Changing a minibinder against ribosomal protein L29

Target, 50S ribosomal protein L29 from Planctomycetota: MARLDLSREEWQLILELLEQERAELHCEVRHARFYDVRELLRRKREMVQGLIERIESGLTESADAMAQ

Starting design, a 77-residue minibinder: SLSSSETNIIFYYIAQALSIKVLRKIADKLFKHIDKNDGDEEEKKKRKKLLKKYLKETEERHKALEEALKEFDKKNN

Here is the predicted structure of the unmutated complex.
């Protein structure tokens, strides 16, 4: 597959959208009335948080020794 | 810097964790960002074509997963 190298700015745009989705999921978790629905939403929020952390780690480490 | 293989993985997680709708929202932001650059129009065209390819492949795999899950549910009902 051909390589798609996103810029730091493009990754930051993705982070902004993911952070917005995390905030929406946080609200949905707090207002869910049924346990199984709340658990599903919590797992979704955890997955989004993991994505955010993975992207943030990649951006921080690329400023160190891994560039070039 | 995040590699292209990490980009592919992250797009799949976005589609599964959130939805294809959110993935398309991200794509729209990226397309607009590419268009705003003062760079060469041919390079912008190449980047947009590559981004479209990544999104198409992500949507196809997501759709295939949905169809597989529906088939599994039918067999177990």
């Amino acid at each position: 597959m051909a390589r798609l190298d996103l810029s730091r700015e493009e990754w930051q745009l993705i982070l902004e959208l993911l952070e917005q989705e995390r905030a929406e999921l946080h609200c949905e978790v707090r207002h869910a009335r049924f346990y199984d629905v709340r658990e599903l939403l919590r797992r979704k929020r955890e997955m989004v948080q993991g994505l955010i952390e993975r992207i943030e780690s990649g951006l921080t480490e690329s400023a160190d020794a891994m560039a070039q | 810097s995040l590699s292209s293989s990490e980009t592919n993985i992250i797009f799949y997680y976005i589609a599964q964790a959130l939805s294809i709708k959110v993935l398309r929202k991200i794509a729209d932001k990226l397309f607009k960002h590419i268009d705003k650059n003062d760079g060469d129009e041919e390079e912008k065209k190449k980047r947009k074509k590559l981004l479209k390819k990544y999104l198409k492949e992500t949507e196809e795999r997501h759709k295939a997963l949905e169809e597989a899950l529906k088939e599994f549910d039918k067999k177990n009902n």

The site spans the target's helices and its N-terminal loop. The binder's first helix and neighboring loops lie against target W11, M47, V48, L51 and I55. Its second helix follows the target's E9 to E21 stretch, and its third meets the target's loop at A2 to D5. Every structure and binding outcome here is computed, and none is measured. Changes always refer to binder residues.

1. What does Y13->E do in the binder's first helix? Prediction: affinity is much higher than for the starting design. The tyrosine packs against target L51. Glutamate keeps that contact and adds a salt bridge to target R54, while the binder's S4 gains a backbone hydrogen bond to target D5. The benefit could come from adding the charge or from removing a bulky ring, and this mutant cannot separate the two. It becomes the running best.

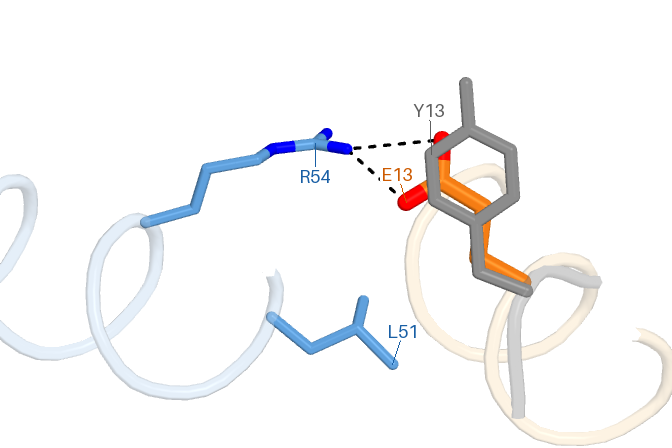
Y13->E beside target L51 and R54, with the old side chain gray, the new one orange and target residues blue. Throughout, dashed lines are the polar contacts of just the one model drawn; the discussion ignores those that don't recur across predictions.

2. How does L2->F + K25->R fare, in the N-terminal loop and second helix? Prediction: the mutant underperforms the running best in silico. Leucine 2 rests on target W11, I55, G58 and L59, and phenylalanine loses L59. Lysine 25 only grazes target L17 and E21, whereas arginine forms a salt bridge with E21. Elsewhere, the binder's S4, T7 and L51 lose contacts with target L4 and D5. The new bridge does not rescue the pair, and both changes are dropped.

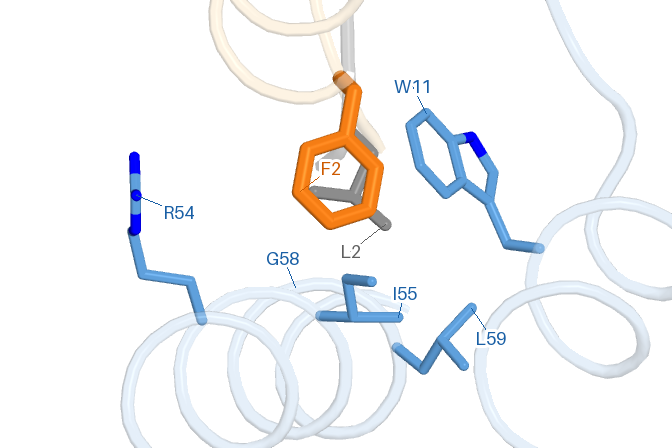
L2->F with target W11, R54, I55, G58 and L59.

3. What follows from L18->Y, in the loop after the first helix? Prediction: the change is expected to reduce affinity sharply. The leucine packs against target E21 and V48. Tyrosine keeps both, and also touches the target's own L18 and hydrogen-bonds to its backbone. These added contacts do not explain the loss, though the ring may be awkward to accommodate. Leucine stays.

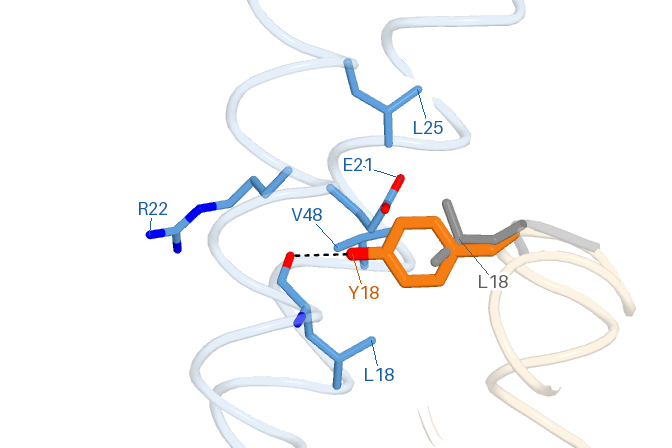
L18->Y among target L18, E21, R22, L25 and V48.

4. Back in the first helix, what does E13->F do? Prediction: the mutant is far less likely to bind, by the model. Phenylalanine still touches target L51 but cannot form the salt bridge with target R54. Contacts along the target's N-terminal loop rearrange, and the binder's L18 leaves target E21. Like the original tyrosine, this large ring seems a poor match for the spot, and it is not kept.

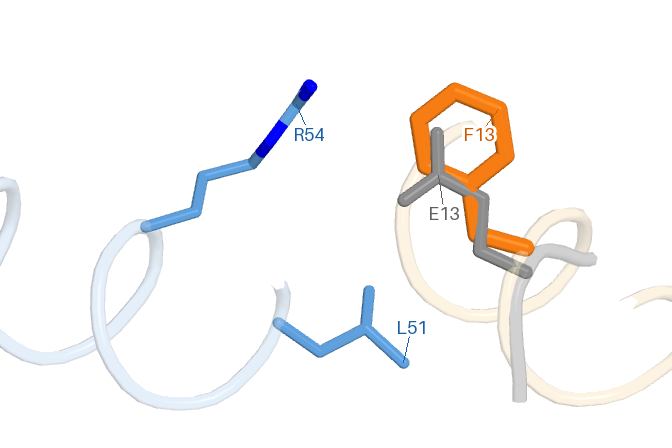
E13->F next to target L51 and R54.

5. And E13->L? Prediction: affinity is much lower than for the running best. Leucine also keeps target L51 and gives up the bridge to target R54. The binder's I10 and F11 gain packing, but its L2 loses target L59 and its H33 loses a hydrogen bond to target E10. The trouble seems to extend beyond rings, perhaps to bulky hydrophobic side chains generally. Glutamate stays.

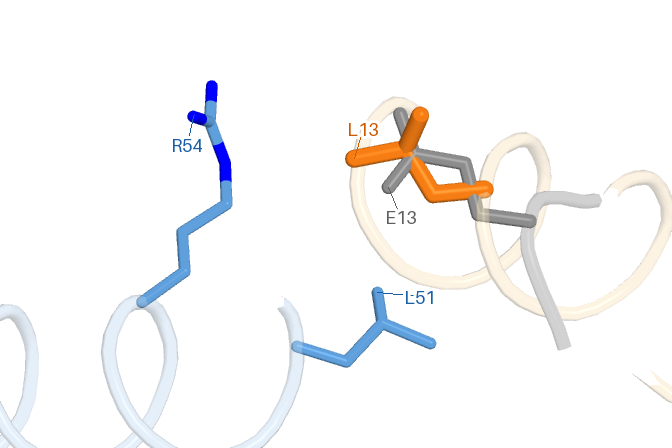
E13->L next to target L51 and R54.

6. What is the effect of S5->E + Y54->R, in the first and third helices? Prediction: the pair is very harmful to binding. Position 5 has no lasting target contact with either side chain. Tyrosine 54 lies against target R3 and L4 and hydrogen-bonds to the L4 backbone. Arginine keeps the L4 packing, loses R3 and bonds to the backbone of target A2 instead. A positive charge near target R3 may be unwelcome, but neither change is tested alone. Both are dropped.

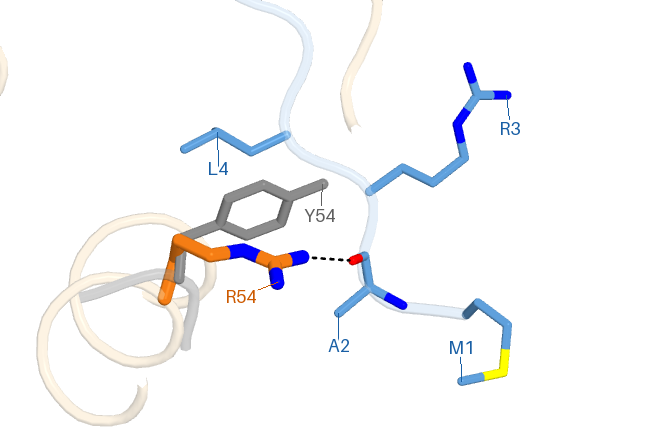
Y54->R beside target M1, A2, R3 and L4.

7. How does I26->T fare in the second helix? Prediction: affinity is about unchanged. Isoleucine packs against target I14 and L17, while the smaller threonine reaches only I14. Both side chains branch at the beta carbon, so threonine may preserve enough of the shape, and this contact with L17 appears dispensable. The running best keeps isoleucine.

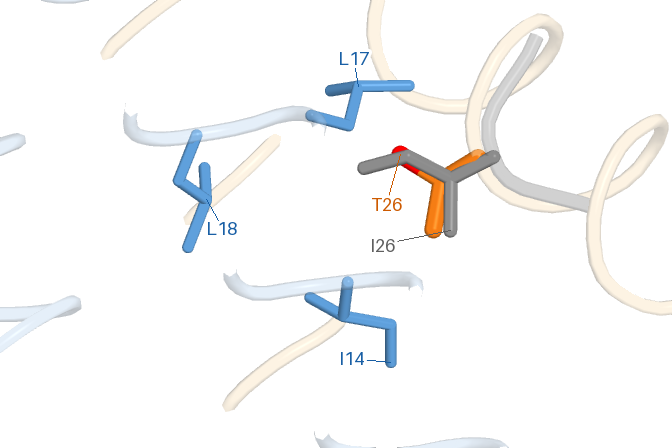
I26->T with target I14, L17 and L18.

8. What happens with L2->R + F11->Y, in the N-terminal loop and first helix? Prediction: binding is far less likely, by the model. Before the changes, leucine 2 covers target W11, I55, G58 and L59, and phenylalanine 11 just brushes target I14. The mutant cannot be placed reliably on the target, so its contacts are unknown. A charge on that hydrophobic patch is a plausible cost, although the added hydroxyl at 11 could also contribute. Neither change is kept.

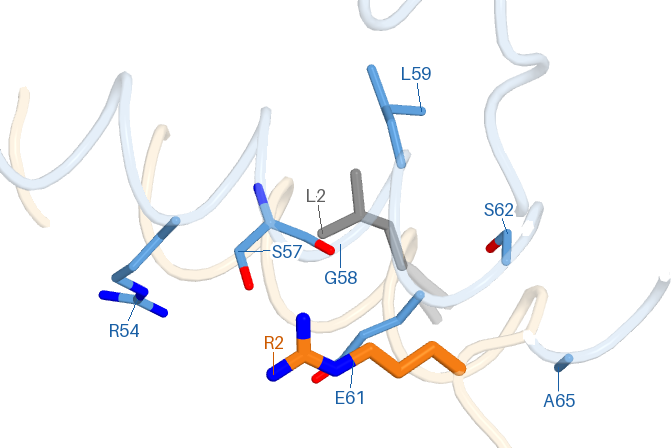
L2->R laid onto the earlier design's pose, near target R54, G58, L59, E61 and S62.

9. What does L2->F do by itself? Prediction: affinity is lower. This time phenylalanine touches the same residues as leucine, target W11, I55, G58 and L59, with some reshuffling of hydrogen bonds at the binder's S1 and S4. The contacts give no clear cause, though a flat ring may fit less snugly. This change alone could account for the setback in mutant 2, and leucine stays.

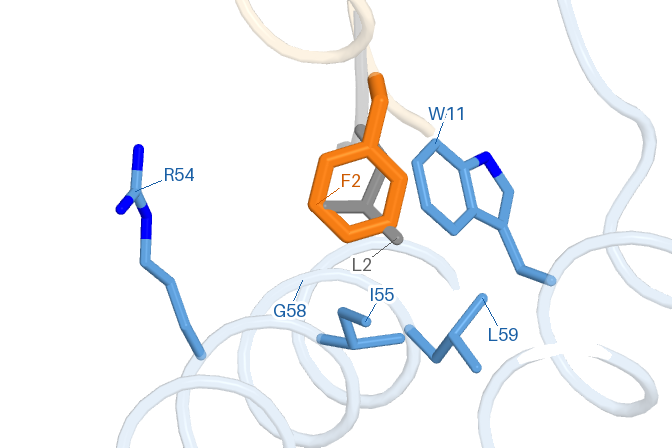
L2->F on its own, with target W11, R54, I55, G58 and L59.

10. What comes of K29->W + L30->V, neighbors in the second helix? Prediction: the mutant underperforms badly in silico. In the running best, lysine 29 lies against target L17, and leucine 30 against target E10 and I14. No dependable binding arrangement emerges for the mutant. Tryptophan may crowd the target helix, or the shorter valine may leave a gap. The cause stays open, and both changes are discarded.

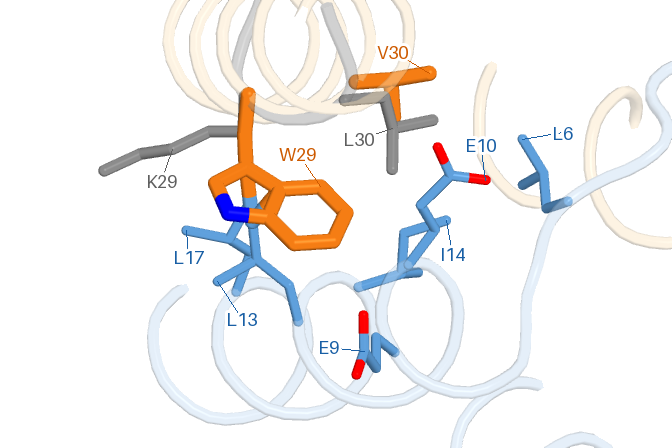
K29->W + L30->V facing target E9, E10, L13, I14 and L17.

11. How does K25->F + R47->K fare, in the second and third helices? Prediction: the pair is expected to reduce affinity greatly. Lysine 25 has little contact to lose. Arginine 47, however, packs on target L4, hydrogen-bonds to the backbone of target D5 and forms a salt bridge with target E10. Lysine keeps the charge but lacks the broad guanidinium group that can serve several partners. That suggests an explanation, but the mutant's placement is uncertain and phenylalanine 25 may share the blame. Both are dropped.

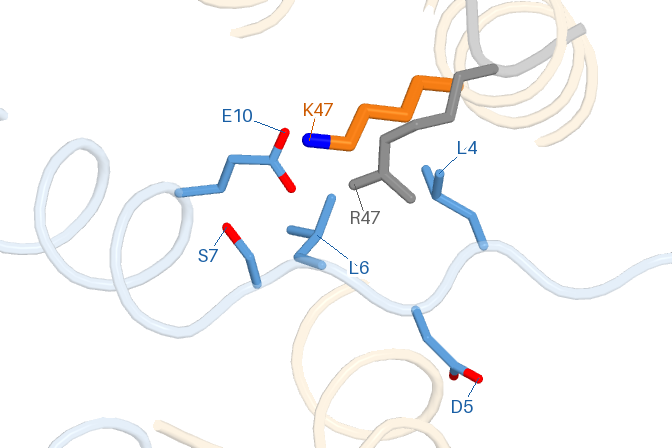
R47->K laid onto the earlier design's pose, with target L4, D5, L6, S7 and E10.

12. What does I26->L do in the second helix? Prediction: the change is strongly harmful to binding. Isoleucine sits against target I14 and L17, and with leucine the model finds no convincing way to dock the binder. The two are equal in size, but leucine branches one carbon farther out. Since threonine is tolerated, beta branching may matter more here than hydrophobicity. Isoleucine remains.

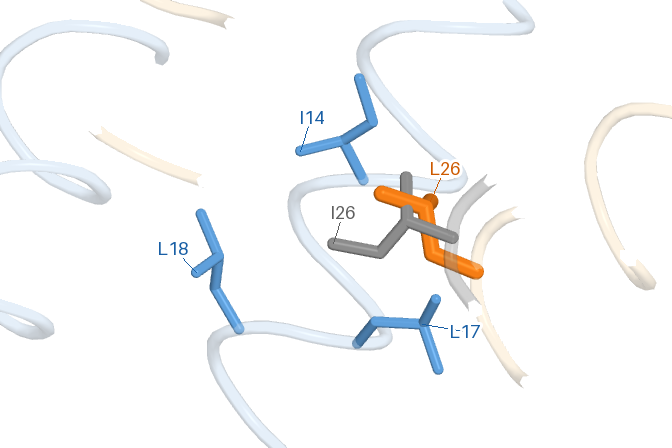
I26->L with target I14, L17 and L18.

13. What about E13->A in the first helix? Prediction: the change is harmless, with affinity much like that of the running best. Alanine still touches target L51 but has no salt bridge to target R54, so the bridge appears optional. Glutamate and alanine both do well where tyrosine, phenylalanine and leucine do poorly, which suggests that avoiding hydrophobic bulk is what counts. The running best keeps glutamate.

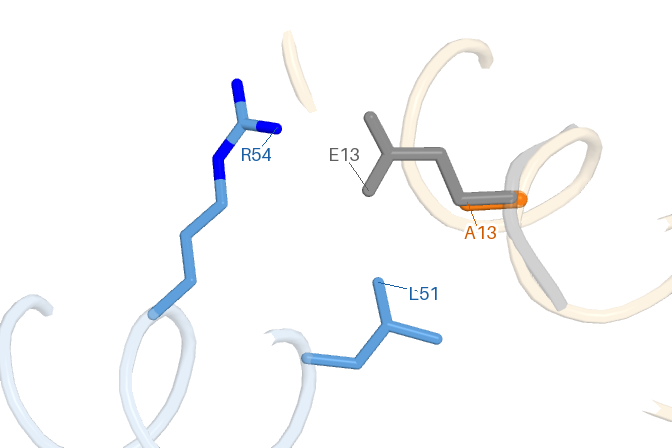
E13->A next to target L51 and R54.

14. What is the effect of L51->T in the binder's third helix? Prediction: the mutant is much less likely to bind, by the model. The binder's leucine packs against target L4, and the threonine mutant has no trustworthy docked position. Shorter, more polar and less suited to a helix, threonine may weaken either that contact or the binder's own fold. It is not kept.

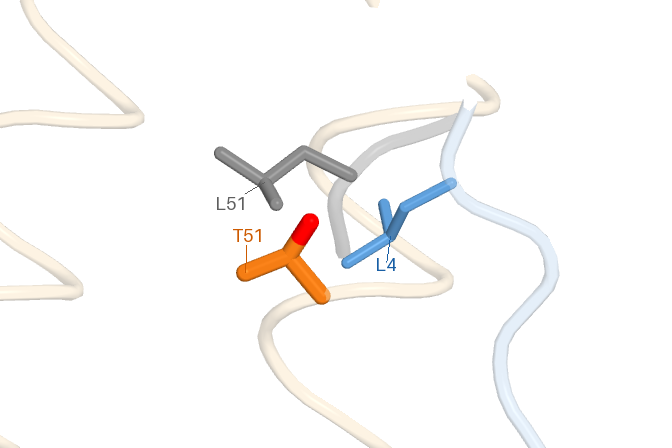
L51->T beside target L4.

15. How does L51->F + Y54->L fare in the same helix? Prediction: affinity is far lower. Both original residues pack on target L4, and the tyrosine also touches target R3 and bonds to the L4 backbone. The mutant's binding mode is unresolved. Both new side chains are hydrophobic, so moving the ring from 54 to 51 may spoil the shape of the fit, though neither change can be singled out. Both are dropped.

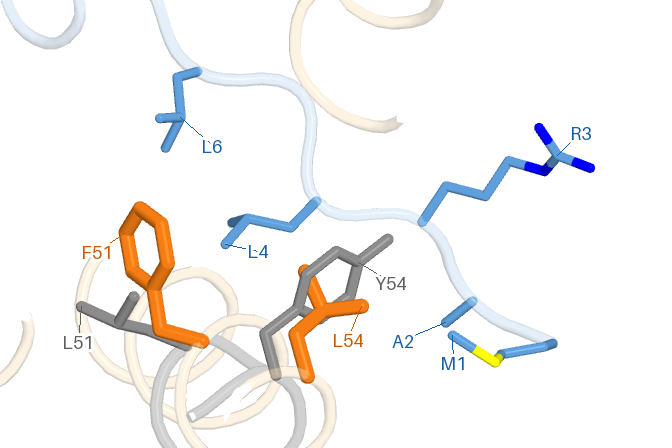
L51->F + Y54->L laid onto the earlier design's pose, with target M1, A2, R3, L4 and L6.

16. What follows from L50->Y, also in the third helix? Prediction: the mutant falls far behind the running best in silico. Leucine lies along target A2, R3 and L4. With tyrosine, the model cannot settle on a complex. The longer, rigid side chain may leave too little room for the target's loop. Leucine stays.

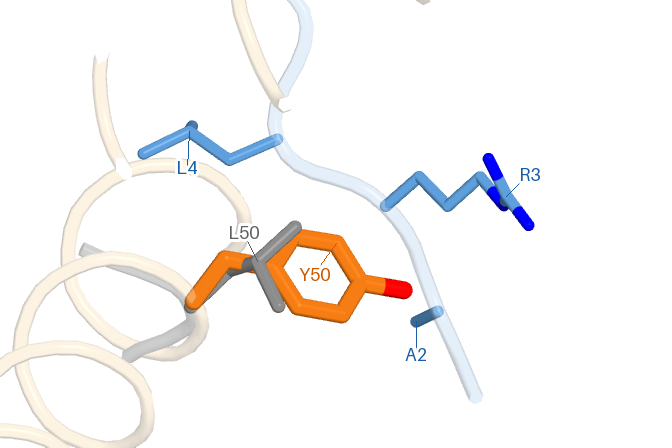
L50->Y laid onto the earlier design's pose, against target A2, R3 and L4.

17. What does I14->M + H33->Y do, in the first and second helices? Prediction: the pair is expected to enhance affinity. Isoleucine 14 touches target L18, whereas the flexible methionine reaches target L51. Histidine 33 hydrogen-bonds to target E9 and E10; tyrosine gives up those bonds and packs across target E9, E10 and L13. The binder's I9 also gains target R54, although its E6 comes near the like-charged target E61 and its S4 and T7 lose contacts with the target's loop. Better packing may outweigh the lost bonds, but the credit belongs to the pair. This mutant becomes the running best.

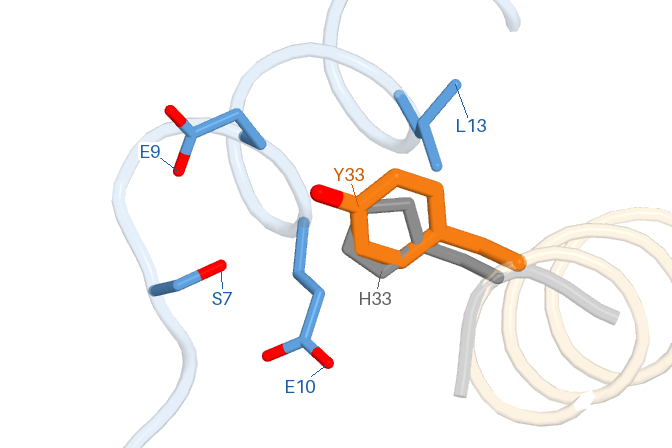
H33->Y with target S7, E9, E10 and L13.

18. How does Y54->H fare in the third helix? Prediction: affinity stays about level with the new running best. Histidine keeps the packing on target L4 but loses the hydrogen bond to its backbone, so that bond seems unnecessary. A ring may be enough here, which fits the poor showing of arginine and leucine, though each of those comes with a second change. Tyrosine is retained.

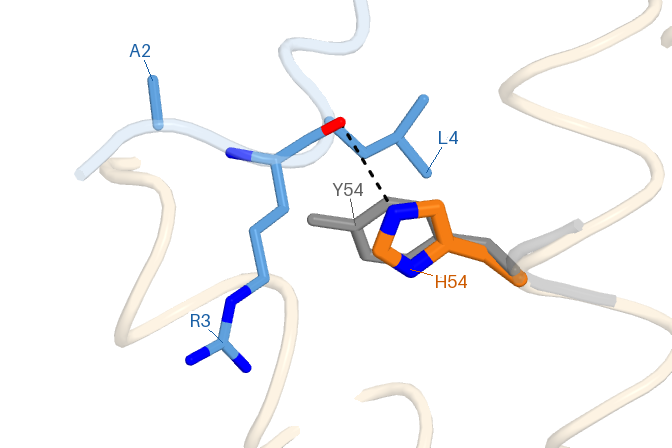
Y54->H beside target A2, R3 and L4.

The best design overall is mutant 17, carrying Y13->E + I14->M + H33->Y. Its predicted affinity is much higher than the starting design's, and its interface is modelled with confidence.

Final design: SLSSSETNIIFYEMAQALSIKVLRKIADKLFKYIDKNDGDEEEKKKRKKLLKKYLKETEERHKALEEALKEFDKKNN

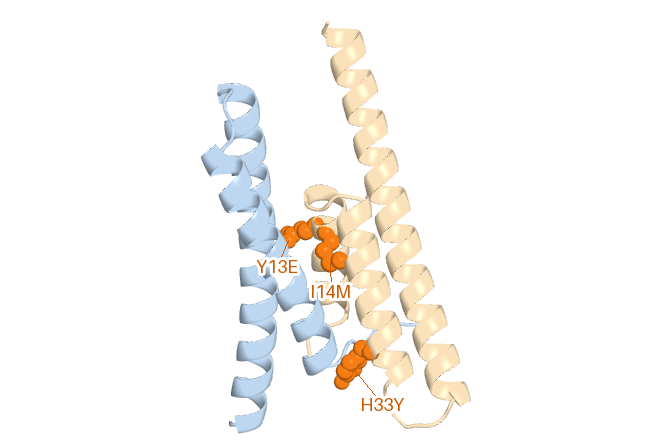
The whole final complex, with the target pale blue, the binder pale orange and side chains that differ from the start as orange spheres.

What does this target want from a binder? Near target L51 and R54, the predictions favor glutamate or alanine at binder position 13, and strongly disfavor tyrosine, phenylalanine and leucine. They prefer leucine to an aromatic ring at position 2, on target W11, G58 and L59, and at loop position 18. Against target I14 and L17, they favor a beta-branched residue at 26, with isoleucine or threonine accepted and leucine to be avoided. Methionine 14 and tyrosine 33 are favored together.

Around target L4, the predictions favor leucines at binder positions 50 and 51 and a tyrosine or histidine ring at 54. Arginine 47, which links target D5 and E10, and the packing residues lysine 29 and leucine 30 are sensible to keep, although the evidence comes only from paired changes. Throughout, the predictions appear to reward side-chain shape more consistently than an extra hydrogen bond or salt bridge.